# Designing a minibinder against a Vibrio DUF1488 protein

The target was a DUF1488 family protein from Vibrio. Its binding site combined aromatic and charged side chains on β-strands with neighboring helices and loops.

Target sequence: MEVDAWDFSESEFWYKQNLDALMFDAEYDGDRYTFAIPVGVINDHFGTDDSKEDAFDNYQENIGDFQDMAARFASDVESDDETPHYFIGSDDFSDYF

Starting binder, a helical miniprotein of 92 residues: QRLSEEEALIAYVDLFGGGLNSEKGKTLLRKIRAAPKALREELASAARQYLARSARIAAAAAAGDDEERRRLEEEEFEDEKYLWRLEQRVRQ

A model of the two together, with the target as the first chain:
Amino acid sequence: MEVDAWDFSESEFWYKQNLDALMFDAEYDGDRYTFAIPVGVINDHFGTDDSKEDAFDNYQENIGDFQDMAARFASDVESDDETPHYFIGSDDFSDYF
Amino acid sequence: QRLSEEEALIAYVDLFGGGLNSEKGKTLLRKIRAAPKALREELASAARQYLARSARIAAAAAAGDDEERRRLEEEEFEDEKYLWRLEQRVRQ
Repeated sequence: MEVDAWDFSESEFWYKQNLDALMFDAEYDGDRYTFAIPVGVINDHFGTDDSKEDAFDNYQENIGDFQDMAARFASDVESDDETPHYFIGSDDFSDYF
Repeated sequence: QRLSEEEALIAYVDLFGGGLNSEKGKTLLRKIRAAPKALREELASAARQYLARSARIAAAAAAGDDEERRRLEEEEFEDEKYLWRLEQRVRQ
């Protein structure tokens, strides 16, 4: 996948409680893909309390960096056939953010 | 069995808000109770829908019906997006 071909213009974000994760989506080549990042991974990076509210604040305040990370990660990693198509764990977050 | 409005809102806080024993959960429940009646009813209805789908997902998984499980899990996204938008309205 090409990094510059990802379209985040209609991206939404939401909470998935059974993964304790921030979810967001984007379009590539006419298909929509979902990304999941555990709220704990986000909060550990930013040094905030371990809550979904803090993780979502961190995401919204840095949304361009999260989108750049997602596109670069998706260029190196094949999507899962099932949702979330991309799961960005602690090591991946450190490598791509 | 259909949950009452109160039971559905409590279930929502338990699953999405950190539970009634946490300060974050207590704060969310207070905000829900202070919200307009129409918004509380909308959140309760959405919570019931989420729980009903969650039960169907569990049943499909127990039956080994991977196609149905995957289909229901895709539909759960829209439940989750809707619940998140409602919670933001409650918190403003």

The target's strands presented Phe13, Trp14, Tyr15 and Lys16, with Gln17, Lys52, Glu53 and Phe56 on helices and Glu12, Glu82 and Thr83 in loops. The binder met this surface mainly through helix 4.

All structures and outcomes here were computed, not measured. Each step tested a mutation against the baseline, the best design up to that point.

## The interface around target Glu82, Ser51 and Gln17

Step 1, R69V, replaced a helix 4 arginine that formed a salt bridge with target Glu82. The mutation was predicted to destabilize the complex greatly. Val69 made no lasting contact, and the binder also lost the Glu80 hydrogen bond to target Trp14 and the Arg85 salt bridge to target Glu12. Removing the charge beside Glu82 was a likely cause.

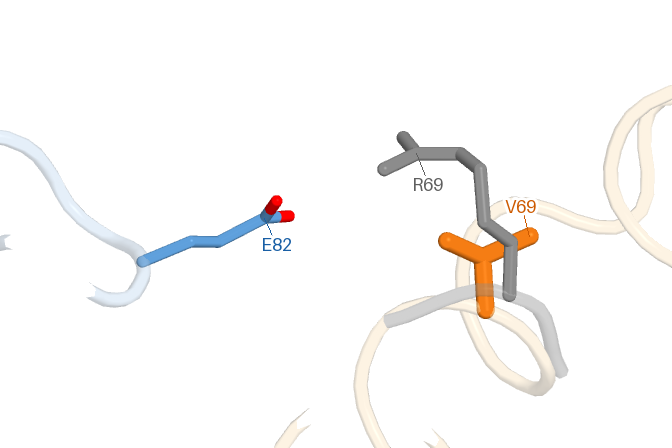
R69V near target Glu82, with the old side chain in gray, the new one in orange and the target in blue. The close-ups each come from a single predicted structure, whose polar contacts are dashed; the text follows the consensus of the predictions, so the two can differ.

In step 2, K24R changed a helix 2 lysine resting against target Ser51. Predicted affinity hardly moved, so lysine stayed. Arg24 kept that contact and added a salt bridge to target Glu53, while binder Glu80 lost its hydrogen bond to target Trp14. An extra ion pair may earn little where water competes for the charges.

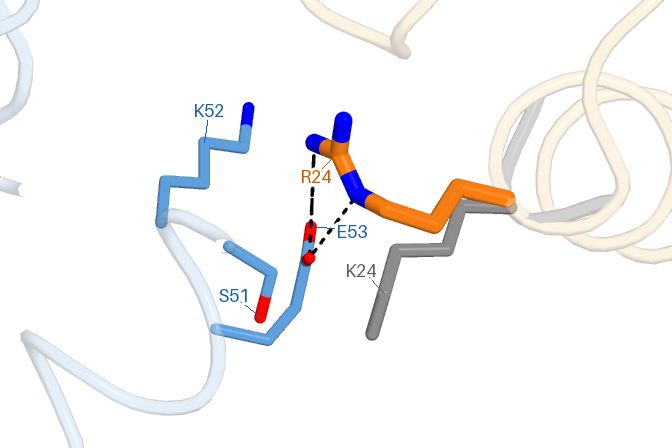
K24R with target Ser51, Lys52 and Glu53.

Step 3 made Y50W in helix 3, where the tyrosine hydrogen-bonded to target Gln17. It was computed to be unfavorable and was dropped. Trp50 lay against Gln17 without that bond, and the bond from binder Glu80 to target Trp14 disappeared again. Packing apparently did not repay the lost polar contact.

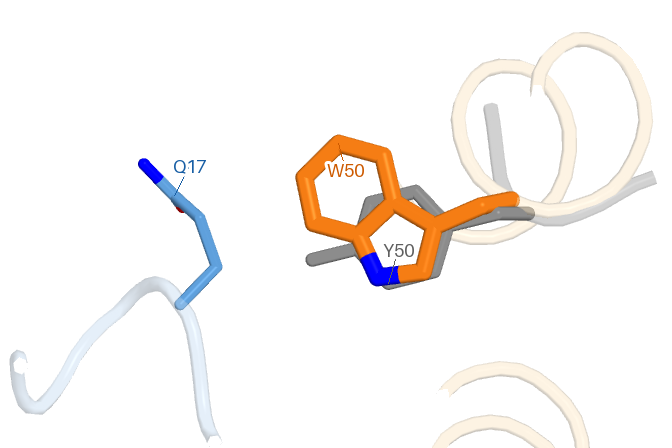
Y50W beside target Gln17.

Step 4, R69M, returned to the arginine paired with target Glu82. By the model, this design was far less likely to bind. Met69 found no steady partner, and binder Phe77 lost touch with target Thr34. Since both short and long neutral side chains fared badly, Arg69 probably mattered for its charge.

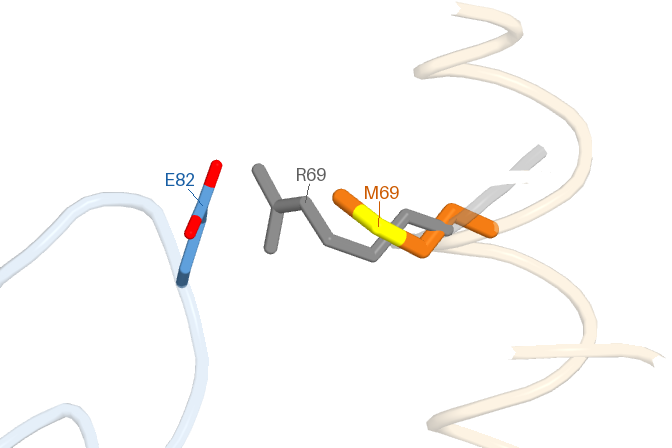
R69M near target Glu82.

## Helix 4 along the target's strands and their flanks

Step 5, F77D, replaced a phenylalanine lying against target Trp14, Met23, Thr34 and Thr83. It was predicted to stabilize the complex greatly and became the baseline. Asp77 still touched Trp14 and Thr83, while adding a salt bridge to target Lys16 and a hydrogen bond to Thr83. Binder Glu80 traded its hydrogen bond with Trp14 for one with the backbone of target Gln17. The small carboxylate seemed to satisfy polar groups that a phenyl ring could not.

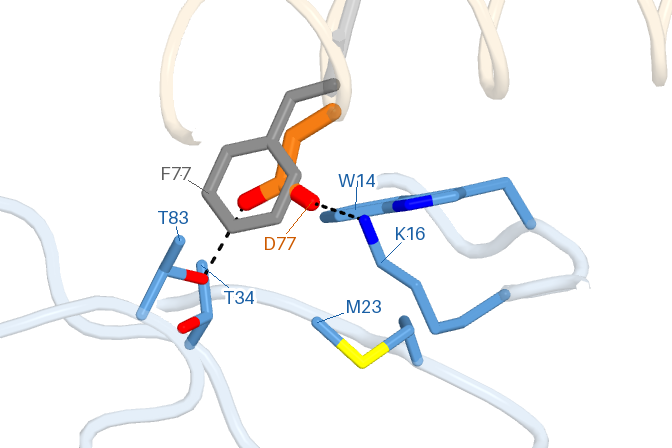
F77D among target Trp14, Lys16, Met23, Thr34 and Thr83.

In step 6, E74Q neutralized a glutamate that only grazed target Thr83. The change was computed to be neutral and was not kept. Gln74 remained just as marginal, suggesting that this charge contributed little.

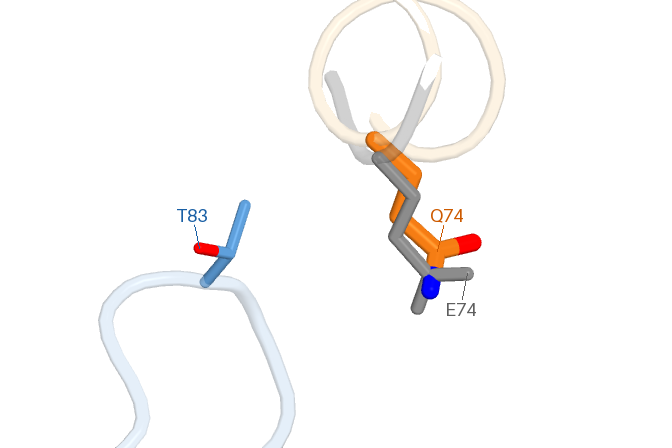
E74Q near target Thr83.

Step 7, E87D, shortened a glutamate that paired with target Lys52 but also sat near the negative charge of target Glu53. Expected affinity was about the same, and the baseline stood. Asp87 made no persistent contact, so an attraction and a repulsion may have vanished together.

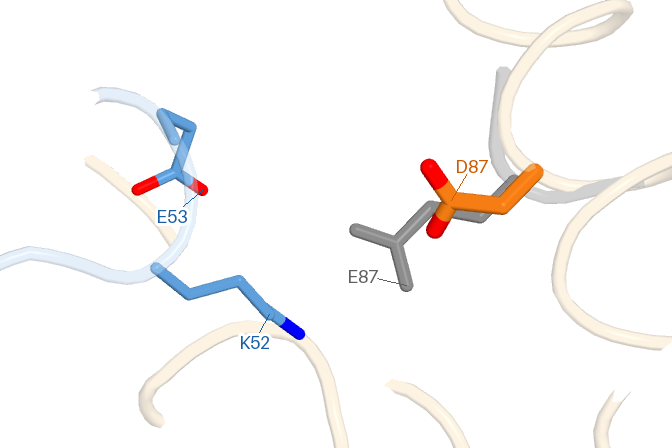
E87D with target Lys52 and Glu53.

Step 8 tested E87Y at that same glutamate beside target Lys52 and Glu53. This was expected to reduce affinity. Tyr87 touched Glu53 and hydrogen-bonded to it, but the salt bridge was gone. Binder Phe16 lost its contact with target Gln17 and its backbone hydrogen bond to Lys52, binder Lys24 approached the like-charged Lys52, and binder Tyr50 settled against Gln17. Because Asp87 had shed the salt bridge harmlessly, these wider disturbances were the likelier cause.

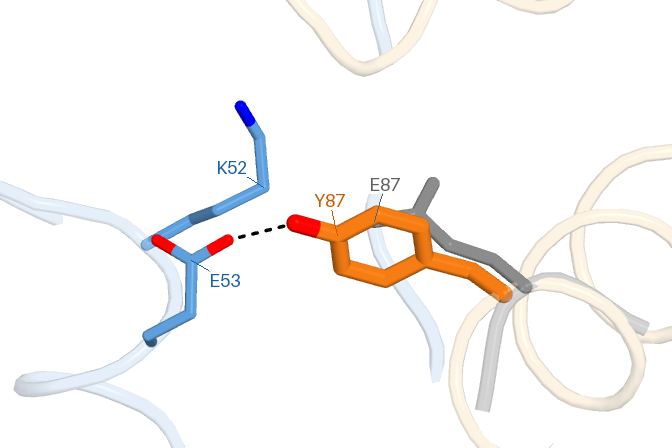
E87Y with target Lys52 and Glu53.

In step 9, R70H replaced an arginine leaning on target Glu82. The model found binding about equally likely, and arginine stayed. His70 preserved the packing and hydrogen-bonded to Glu82, which apparently served as well.

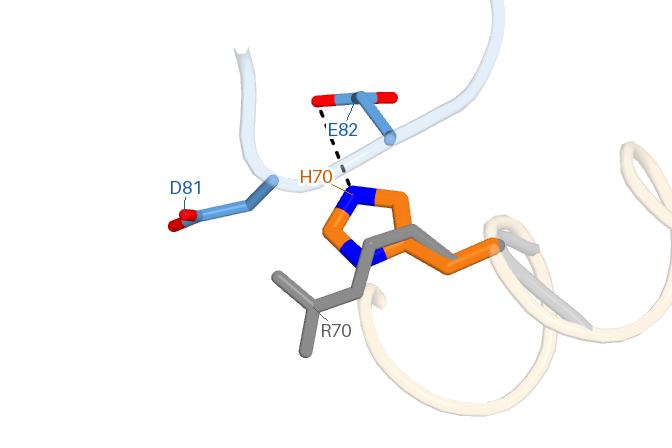
R70H near target Asp81 and Glu82.

## Helix 3 and the margins of the interface

Step 10 tried Y50W on the baseline carrying Asp77, where Tyr50 now only brushed target Gln17. The mutation was computed to be favorable and was carried forward. Trp50 rested against Gln17, just as in step 3, but this time no tyrosine hydrogen bond was sacrificed. That difference probably explained the reversal: a mutation's value depends on what the old residue was doing in that particular design.

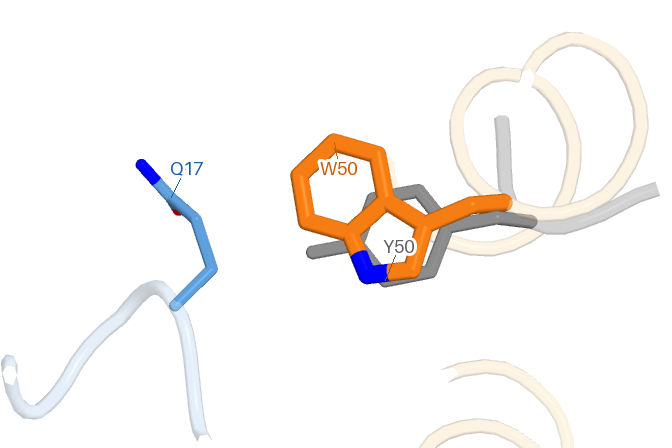
Y50W beside target Gln17.

Step 11, N21R, altered a binder loop residue with no regular target partner. Predicted stability was essentially unchanged, and the mutation was set aside. Arg21 did not engage the target either, presumably being too distant.

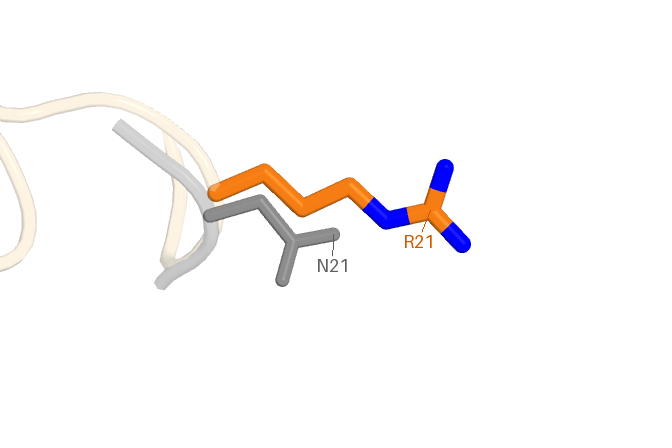
N21R, with no target residue near enough to draw.

In step 12, K26R exchanged a helix 2 lysine that also lacked a lasting contact. The result was computed to be neutral, leaving the baseline in place. Arg26 kept the charge and found no partner, so the interface likely felt little difference.

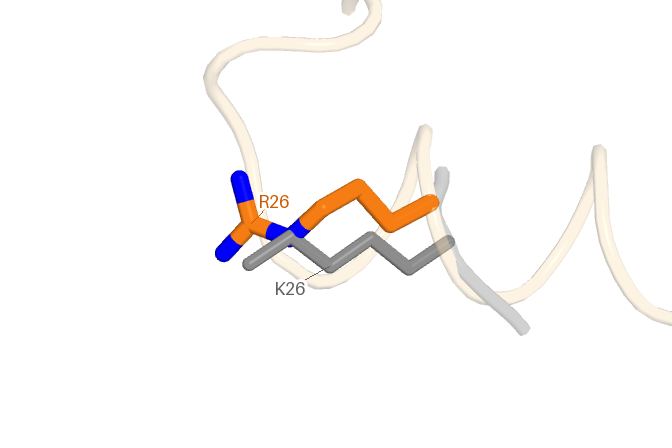
K26R, with no target residue within drawing range.

Step 13, S54R, replaced a helix 3 serine that had no steady hold on the target. It was predicted to destabilize the complex. Arg54 gained a hydrogen bond to target Gln17, so the contacts did not explain the result.

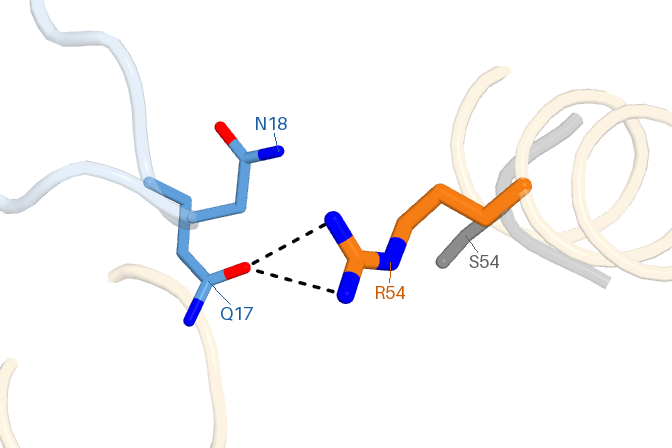
S54R near target Gln17 and Asn18.

Step 14, E74D, shortened the helix 4 glutamate at the fringe of target Thr83. Expected affinity stayed level, and glutamate was retained. Asp74 likewise only skimmed Thr83. Together with step 6, this suggested a position tolerant of modest changes in length or charge.

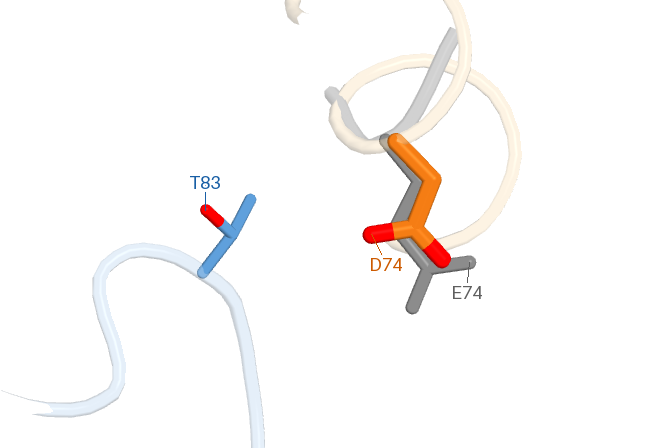
E74D near target Thr83.

## The surface around target Tyr15 and Lys16

Step 15 made F16L in helix 1, where the phenylalanine lay against target Tyr15 and Gln17 and made a backbone hydrogen bond to target Lys52. The mutation was expected to reduce affinity sharply. Leu16 kept the Gln17 contact and the backbone bond but lost Tyr15, and binder Glu80 lost its bond to the Gln17 backbone. The aromatic ring probably supplied reach and a flat surface that leucine could not match.

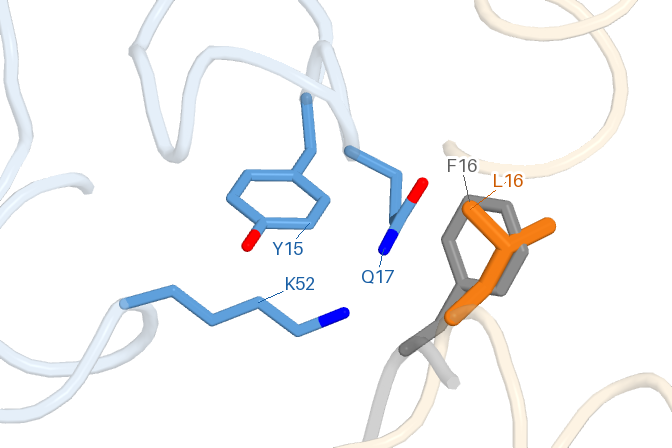
F16L with target Tyr15, Gln17 and Lys52.

Step 16, E80F, replaced a helix 4 glutamate that lay along target Lys16, formed a salt bridge with it and hydrogen-bonded to the backbone of target Gln17. It was computed to be highly unfavorable. Phe80 instead met target Trp14, Tyr15 and Phe56, and the binder shifted position. The backbone hydrogen bond of binder Leu15 moved from Gln17 to target Lys52. Binder Phe16 gave up Gln17 and its own backbone bond to Lys52, settling against Lys52 and Phe56. The new aromatic packing seemed a poor substitute for the polar contacts that had located the helix.

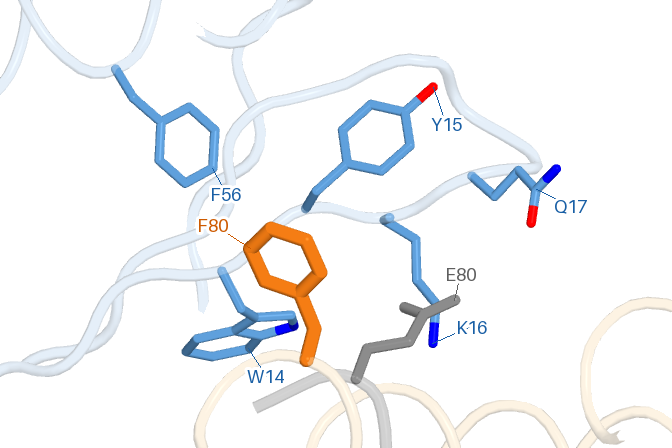
E80F among target Trp14, Tyr15, Lys16, Gln17 and Phe56.

## The interface as a whole

The best design carried Y50W/F77D. By the model, it was far more likely to bind than the starting design, and its interface was predicted with confidence.

Final sequence: QRLSEEEALIAYVDLFGGGLNSEKGKTLLRKIRAAPKALREELASAARQWLARSARIAAAAAAGDDEERRRLEEEEDEDEKYLWRLEQRVRQ

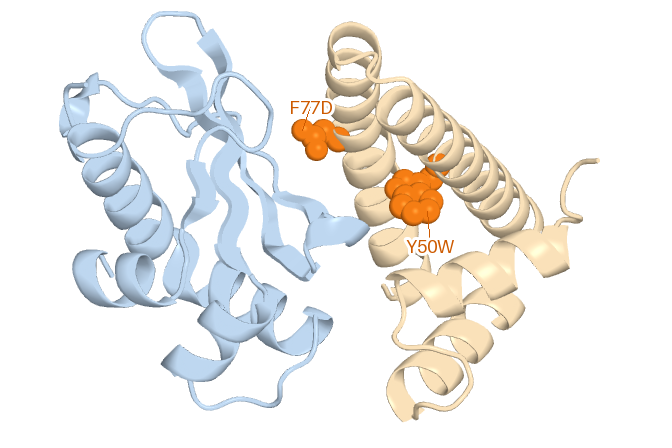
The final complex, with the target in pale blue, the binder in pale orange and the Y50W/F77D side chains as orange spheres.

The predictions favored a binder with acidic Asp77 and Glu80 around target Lys16, positive Arg69 facing target Glu82, and aromatic Phe16 against target Tyr15. Tryptophan at binder position 50, beside target Gln17, was favored only once Asp77 was present. Binder Trp84 on the target's aromatic patch and binder Lys81 near target Glu12 and Asp25 also formed part of the modelled interface, but neither was tested.

The substitutions tried at binder positions 21, 24, 26, 70 and 74 made little computed difference. The predictions argued against hydrophobic replacements for Arg69 or Glu80, phenylalanine at 77, leucine at 16, tyrosine at 87 and arginine at 54.